Reading the interface of a minibinder for a PilZ domain

The target is a PilZ domain-containing protein from Polyangiaceae: MRDHRKHPRKQIELSIAFRIGDGPRVDAICRDLSLGGMFIETSSPAPFGATVEVLLSLQGLKQVAVIPSVVRWTTPEGMGVQFGMMGARETYALTQLLGSL

The starting design is a helical minibinder of 84 residues: MSEEERRRERIRRGRENLLRVFGKSPAEASDLLDDLATEAGVEYMYAAILEFIRENGLETPEVLAAAERYREKLLAIVRAREAQ

Computed backbone of the complex, before any changes:
């Protein structure tokens, strides 16, 4: 069976941050990115099912985008998160970022 | 809303959300994995899923059966990637 992703992933090395609840900002590296989510390389991943906020600087936005997300894939090296609700501006900006990669 | 009612609602929503994840099509499920996922990675994830189920009071026959089918779905995805 061939692998058919709904949202193609781009392999990258992008500096990002995430936050768990009211916890501190944690700097990390995004290793792949799509419109639907990202894989975050970190030594301190959140557990499966946890909610995290992804902090992403997107061109065209005045402030860091805060994208509520849920951990749907876990490894010893990090976590894969599924993006939750984003505004139209964040979605458009993310689409532009993905097109430039 | 009472504290007990809030707890029941949280459990019901948790169950619904988890079953929705487990019921995703192969294409949708593939979107949740990193590109380098392996069969060992699926087993690691399955263990994490079972821990989540237990810790959140969601351990029912229906949820456990769905989790096992999800594991099989993820293994099929990973094997298909390796065959390419």
């Amino acid at each position: 069976m061939r692998d058919h992703r709904k949202h193609p992933r781009k392999q990258i090395e992008l500096s990002i941050a995430f936050r768990i609840g009211d916890g501190p900002r944690v700097d990390a590296i995004c290793r792949d990115l799509s419109l639907g989510g990202m894989f975050i390389e970190t030594s301190s991943p959140a557990p499966f099912g946890a909610t995290v906020e992804v902090l992403l600087s997107l061109q065209g936005l005045k402030q860091v985008a805060v994208i509520p997300s849920v951990v749907r894939w876990t490894t010893p090296e990090g976590m894969g998160v599924q993006f939750g609700m984003m505004g139209a501006r964040e979605t458009y900006a993310l689409t532009q970022l993905l097109g430039s990669l | 809303m009472s504290e007990e009612e809030r707890r029941r609602e949280r459990i019901r929503r948790g169950r619904e959300n988890l079953l929705r994840v487990f019921g995703k099509s192969p294409a949708e499920a593939s979107d949740l994995l990193d590109d380098l996922a392996t069969e060992a990675g699926v087993e690691y994830m399955y263990a994490a899923i079972l821990e989540f189920i237990r810790e959140n009071g969601l351990e029912t026959p229906e949820v456990l059966a769905a989790a096992e089918r999800y594991r099989e779905k993820l293994l099929a995805i990973v094997r298909a990637r390796e065959a390419q």

The site centers on a group of target strands carrying Phe39, Arg72, Trp73 and Gln82, flanked by a Phe48 loop and a charged N-terminal tail. The binder meets it mainly with helices 2 and 3 and the loop between them. All structures, and the effects of all mutations, are computed rather than measured. Each variant adds its mutations to the running best and is compared with it.

Is the L18V, S30V, A80L variant a stronger binder? Result: no, it is predicted to be weaker. In the starting binder, Leu18 rests on target Phe48, Ser30 hydrogen-bonds to target Asp3, and Ala80 meets target Arg2. Valine lacks serine's hydroxyl, which may matter, but the variant has no reliable placement to inspect.

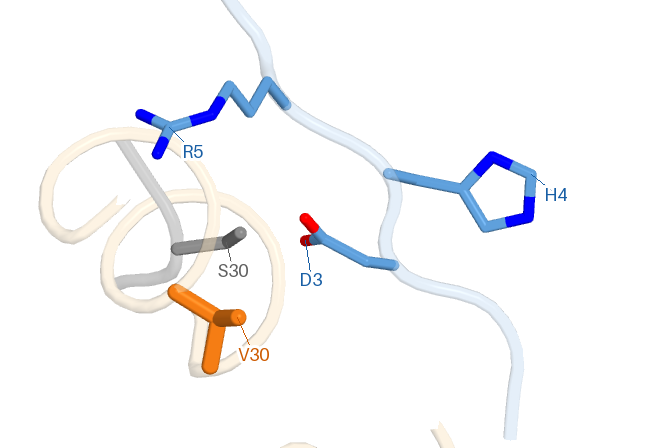
S30V overlaid on the earlier pose near target Asp3, His4 and Arg5, with the old side chain gray, the new one orange and target residues blue. The close-ups each come from a single predicted structure, whose polar contacts are dashed; a bond that most other predictions lack is treated as absent in the text.

Do I49V, L74I and Q84V cost us anything in binding? Result: yes, predicted binding drops. Binder Ile49 lies against target Phe48, while the other two positions only graze the target. The shorter valine might weaken that hydrophobic contact, though the new complex is too uncertain to tell.

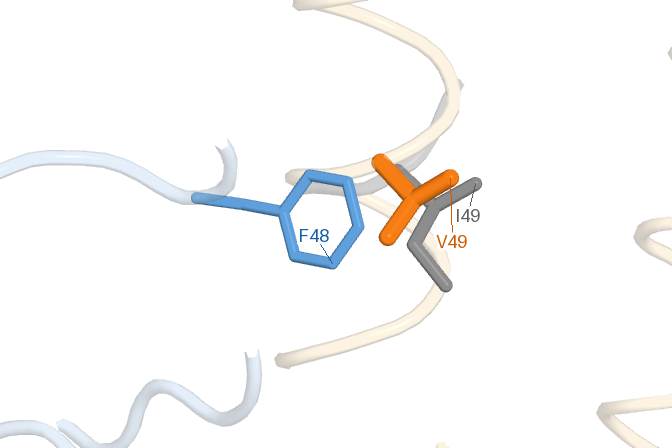
I49V overlaid on the earlier pose beside target Phe48.

Is the D34F, Y44F, M45N variant expected to keep, gain or lose binding? Result: it is expected to lose binding, and it has no dependable pose. Binder Asp34 hydrogen-bonds to target Trp73, which a phenylalanine side chain cannot do. Binder Tyr44, lying along target Thr74 to Pro76, gives up its hydroxyl, and binder Met45, against target Phe48 and Trp73, turns short and polar.

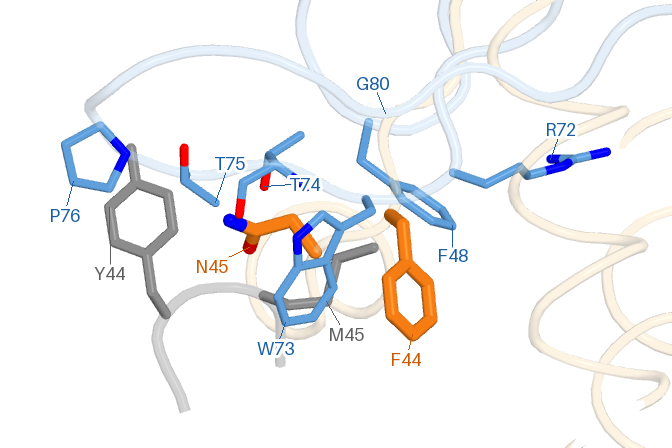
M45N and Y44F overlaid on the earlier pose near target Phe48 and Trp73 to Pro76.

Could M45N, A48S and F52Y boost affinity for the target? Result: no, they are predicted to reduce it. All three make the face of helix 3 more polar where it meets target Phe48. With the docking uncertain, the loss cannot be traced to any one of them.

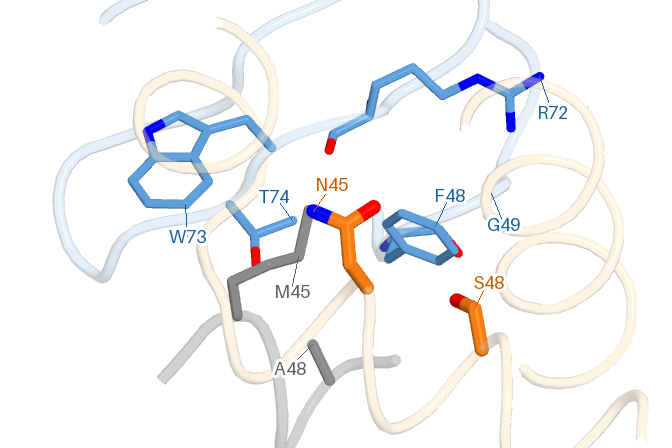
M45N and A48S overlaid on the earlier pose near target Phe48, Trp73 and Thr74.

Should I prioritize L32Y, D34N and A48S when choosing binders to make? Result: yes, predicted binding rises sharply, and this becomes the running best. Binder Tyr32 sets a broad ring against target Arg72 and Gln82, where leucine sat. Binder Asn34 keeps the hydrogen bond to target Trp73 while shedding a negative charge, plausibly helpful in a loop that passes target Asp32. Binder Ser48 gains a hydrogen bond to the backbone of target Phe48, which alanine only brushed. A48S was also in the previous variant, so it is not enough in every combination.

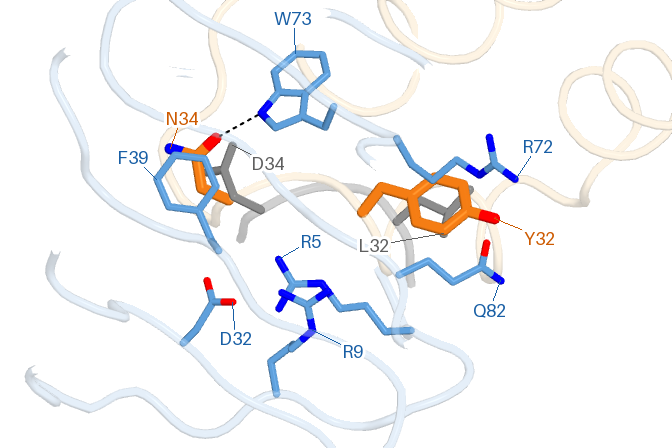
D34N and L32Y with target Asp32, Phe39, Arg72, Trp73 and Gln82.

Do A27Q, Y32K and F52L do anything to binding at all? Result: yes, they greatly weaken it in the prediction, leaving no trustworthy pose. Lysine at binder position 32 could be repelled by target Arg72, and leucine at 52 removes a ring from target Phe48 and Gly49. Binder Ala27 only skims the target's tail.

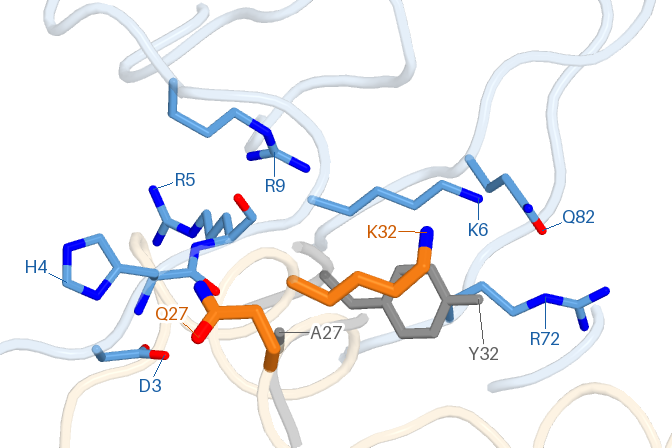
Y32K and A27Q overlaid on the earlier pose near target Asp3 to Lys6, Arg72 and Gln82.

Is the Y32R, L33F, R81V variant a stronger binder? Result: no, it is predicted to be much weaker, with no settled placement. Again a positive charge replaces the ring facing target Arg72, and binder Leu33, against target Trp73, grows bulkier. R81V removes a like charge near target Arg5, but any benefit is hidden.

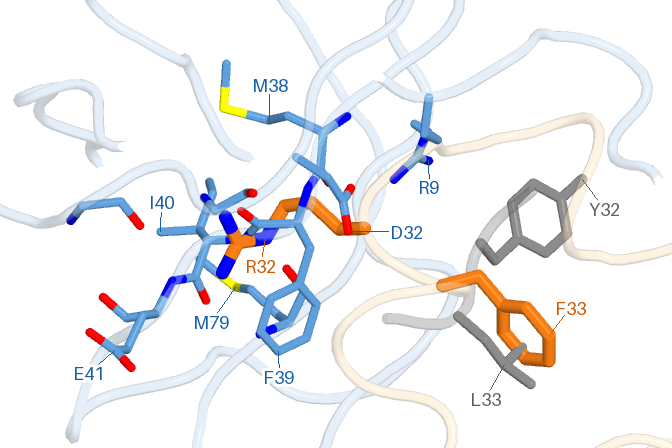
Y32R and L33F overlaid on the earlier pose, with target Arg9, Arg31, Asp32 and Phe39 drawn.

Do F22A, I49L and F52Y cost us any binding? Result: yes, the predicted loss is large. Binder Leu49 still meets target Phe48, but Tyr52 hardly reaches it and leaves target Gly49, while Ala22 loses phenylalanine's light touch. Removing a large ring from helix 1 may also loosen the binder's own packing.

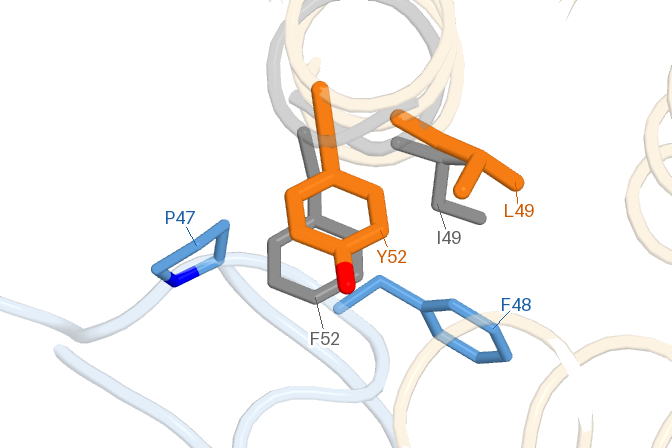
F52Y and I49L near target Pro47 and Phe48, with the old binder overlaid on the new pose.

Should we expect G41A, M45N and F52Y to keep, gain or lose binding? Result: they are expected to gain binding, and the variant becomes the running best. Binder Ala41 nestles against target Trp73 and Thr75, which glycine scarcely touched, and alanine generally steadies a helix. Binder Asn45 gives up methionine's contacts with target Phe48 and Arg72, but stays on Trp73 and hydrogen-bonds to the Thr74 backbone. Binder Tyr52 keeps both target Phe48 and Gly49. M45N and F52Y each appeared in losing variants, so their value may depend on the residues around them.

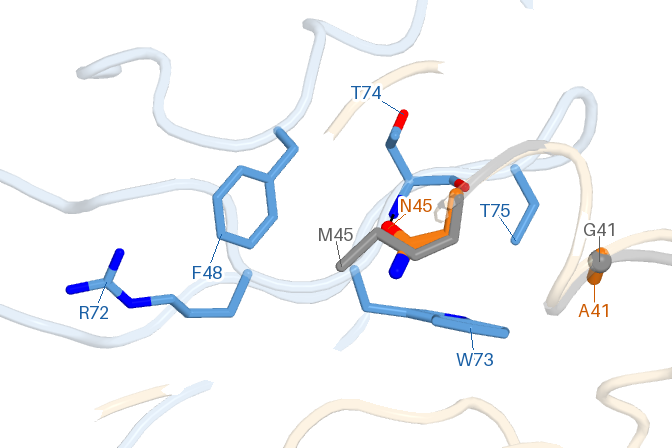
M45N and G41A with target Phe48 and Arg72 to Thr75.

Could R8E, N34G and S48N raise affinity? Result: no, predicted affinity falls steeply and the docking becomes unreliable. Glycine at binder position 34 leaves no side chain to meet target Phe39 and Trp73, and asparagine at 48 may not reproduce serine's short link to the target backbone. Binder Arg8 has no lasting contact to lose.

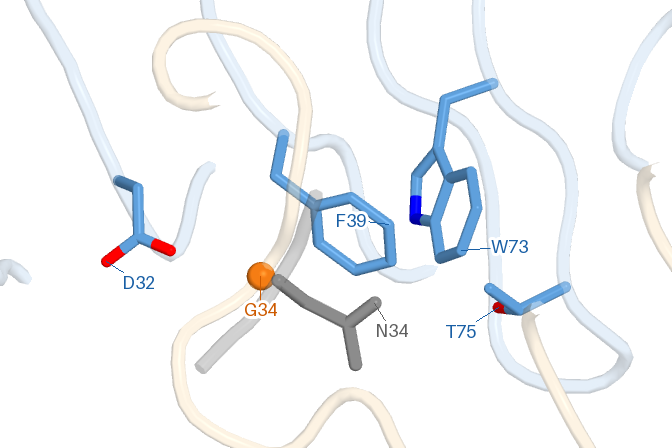
N34G with target Asp32, Phe39, Trp73 and Thr75.

Should I put N34D, A41G and Y52F high on the list to make? Result: no, predicted binding falls a long way, with no clear pose. These restore starting residues, returning a charge to the loop and removing the methyl on target Trp73 and the hydroxyl at binder position 52. At least one of the three earlier changes appears to matter.

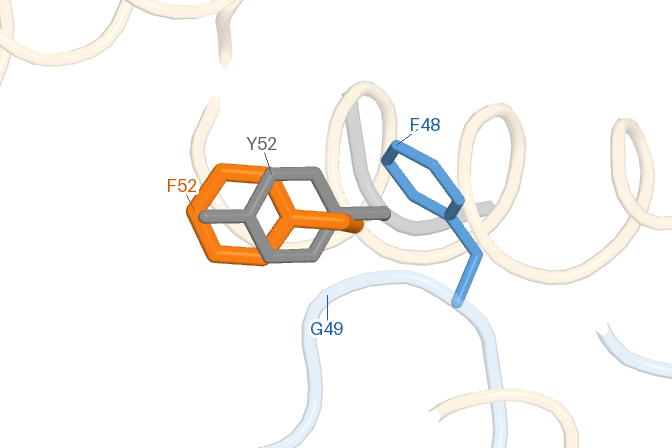
Y52F overlaid on the earlier pose beside target Phe48 and Gly49.

Do K24P, Y32L and Y44L affect binding at all? Result: yes, they are predicted to weaken it greatly. In the running best, binder Tyr32 covers target Arg72, Val81 and Gln82 and hydrogen-bonds to Gln82; leucine keeps only Arg72. Binder Leu44 holds target Pro76 but loses Thr74 and Thr75, suggesting that both sites benefit from a ring's reach. Binder Pro24 loses lysine's faint contact with target Gln82.

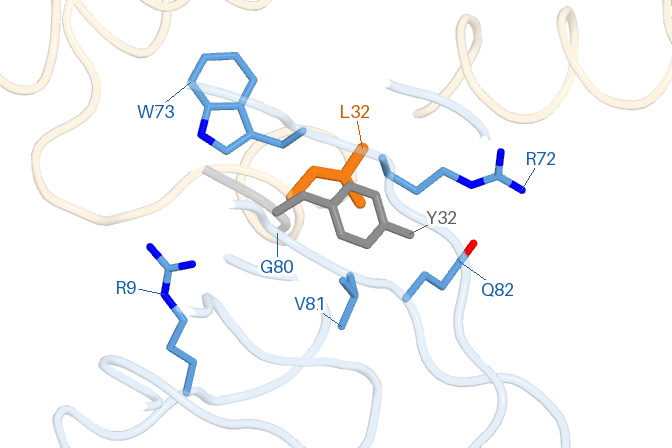
Y32L with target Arg72, Val81 and Gln82.

Does the S30L, Y32V, A80F variant bind more tightly? Result: no, it is modelled as far weaker. The binder shifts, bringing its Leu30 onto target Trp73 and leaving its Phe80 without a steady partner. Binder Val32 touches tyrosine's old neighbors but cannot hydrogen-bond to target Gln82, and the loop loses its hydrogen bonds to target Trp73 and Gln11. The new contacts apparently do not compensate.

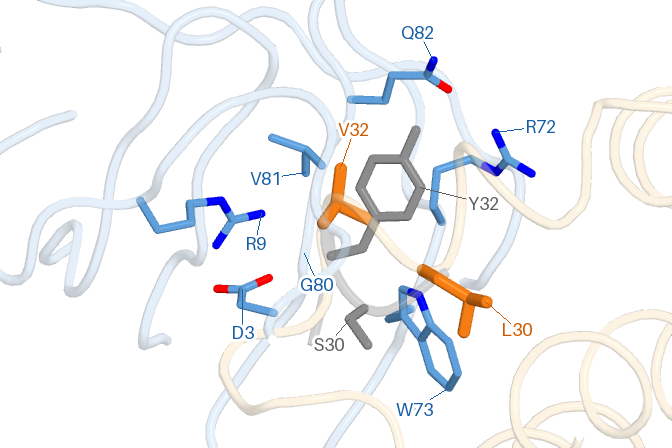
Y32V and S30L with target Arg72, Trp73 and Gly80 to Gln82.

Is there a binding cost to D35E, A41E and N45D? Result: yes, a heavy predicted one, and the placement is uncertain. Binder Asp35 hydrogen-bonds to target Gln11 but sits near target Asp32, and glutamate keeps that like charge. The other mutations put acids against target Trp73, where burying charge is probably costly.

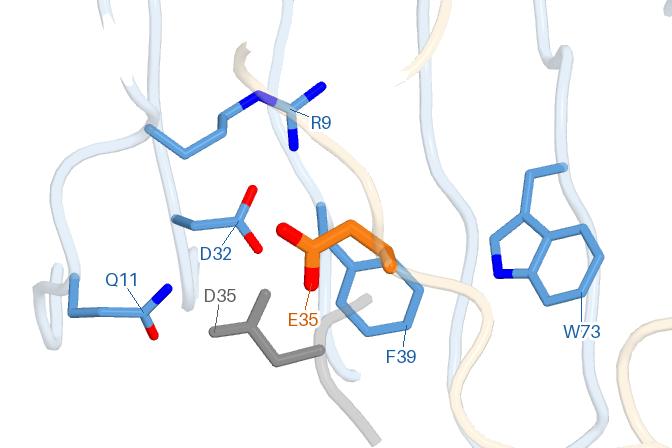
D35E overlaid on the earlier pose near target Gln11, Asp32 and Trp73.

Will K24L, L33K and Q84F keep, gain or lose binding? Result: they are expected to lose much of it. None of the new side chains holds a steady target contact. Binder Lys24 and Gln84 were marginal already, so the likeliest cause is losing the hydrophobic Leu33 from target Trp73.

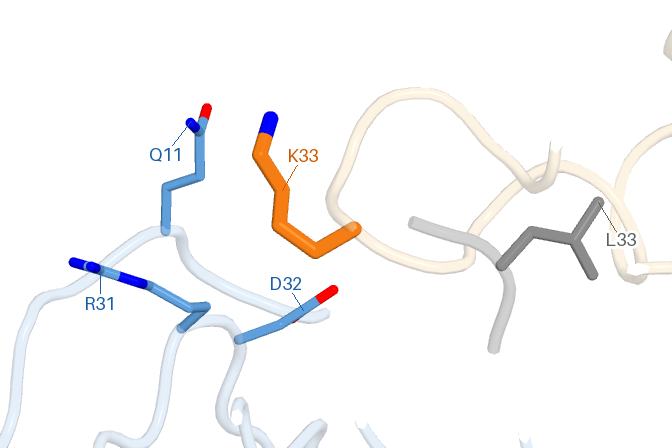
L33K near target Gln11, Arg31 and Asp32, with the old binder overlaid on the new pose.

Could L33P, A37K and Y44F improve affinity? Result: no, they are predicted to lower it. Binder Pro33 and Phe44 keep their predecessors' partners, but Lys37 loses alanine's contact with target Trp73. The binder also moves, taking its Tyr32 off target Arg72 and Gln82 and its Asn34 off target Phe39. A preserved local contact does not guarantee a preserved interface.

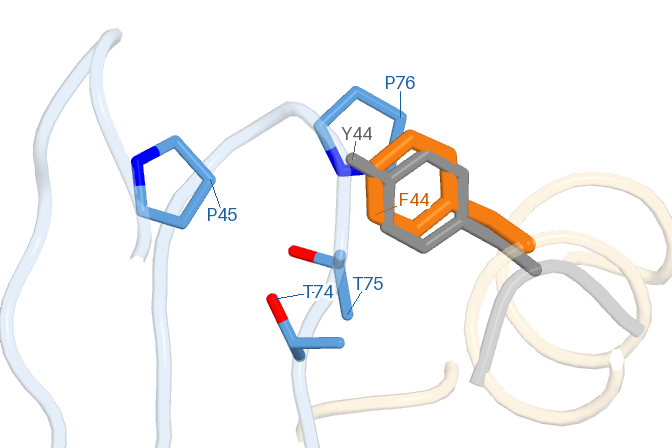
Y44F with target Thr74, Thr75 and Pro76.

Do D31W, L33Y and D35Y deserve priority? Result: no, predicted binding falls. Binder Tyr35 replaces a like-charge pairing with a hydrogen bond to target Asp32 and reaches target Phe39 and Trp73. However, binder Trp31 trades the salt bridge with target Arg5 for contact with target Arg9 and Met38, and binder Tyr33 leaves target Trp73. The pose shifts, and those losses seem to outweigh the gains.

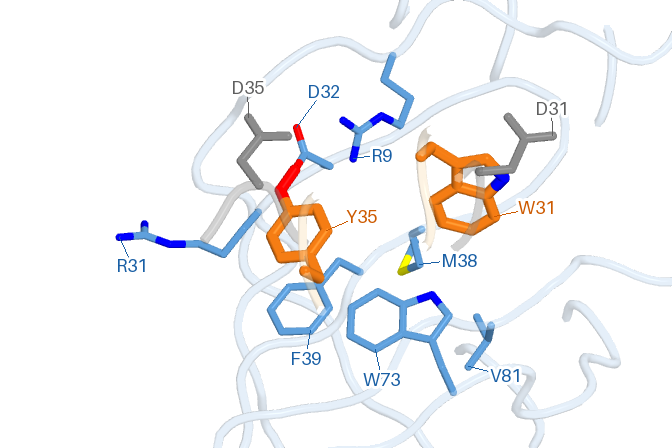
D31W and D35Y with target Arg9, Asp32, Met38, Phe39 and Trp73.

Do S30P, L33M and A80F make any difference to binding? Result: yes, they are predicted to weaken it severely, and no convincing pose emerges. Binder Ser30 and Ala80 only skim the target's tail, so their contacts explain little. Proline may distort helix 2, and methionine may fit target Trp73 less well than leucine.

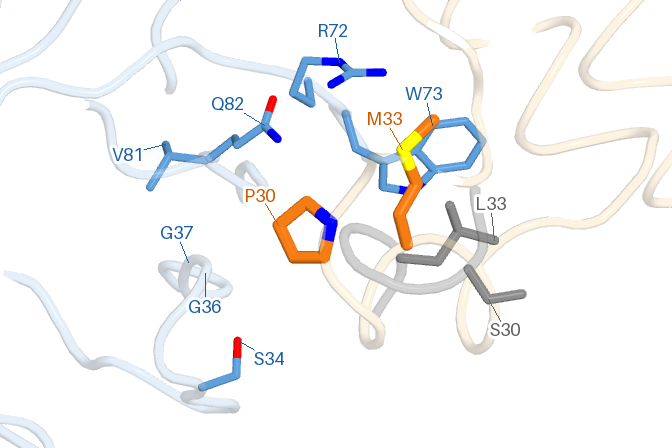
L33M and S30P overlaid on the earlier pose, with target Arg72, Trp73, Val81 and Gln82 drawn.

The best design overall carries L32Y, D34N, G41A, M45N, A48S and F52Y. Its modelled interface is confident, and it is predicted to bind far better than the start: MSEEERRRERIRRGRENLLRVFGKSPAEASDYLNDLATEAAVEYNYASILEYIRENGLETPEVLAAAERYREKLLAIVRAREAQ

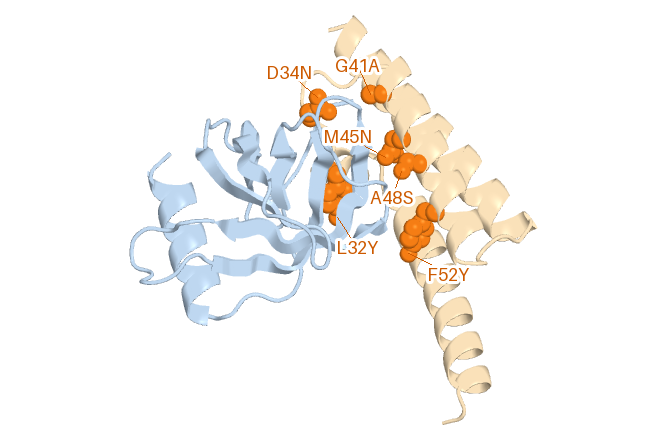
The whole final complex, with the target pale blue, the binder pale orange and side chains that differ from the start as orange spheres.

The predictions favor a binder that surrounds target Trp73 with uncharged side chains: leucine at binder position 33, alanine at 37 and 41, and asparagine at 34 and 45, hydrogen-bonding to target Trp73 and the Thr74 backbone. They favor tyrosine at 32 against target Arg72 and Gln82, and a ring at 44 along target Thr74 to Pro76. Target Phe48 is met by binder Leu18, Ile49 and Tyr52, with Ser48 bonding to its backbone. At the edge, binder Asp31 pairs with target Arg5, and binder Asp35 with target Gln11.

They disfavor positive charge or a smaller side chain at binder position 32, charges crowding target Trp73, and bulky replacements in the loop after helix 2. Since every mutation came with others, the support is for these combinations more than for any single residue.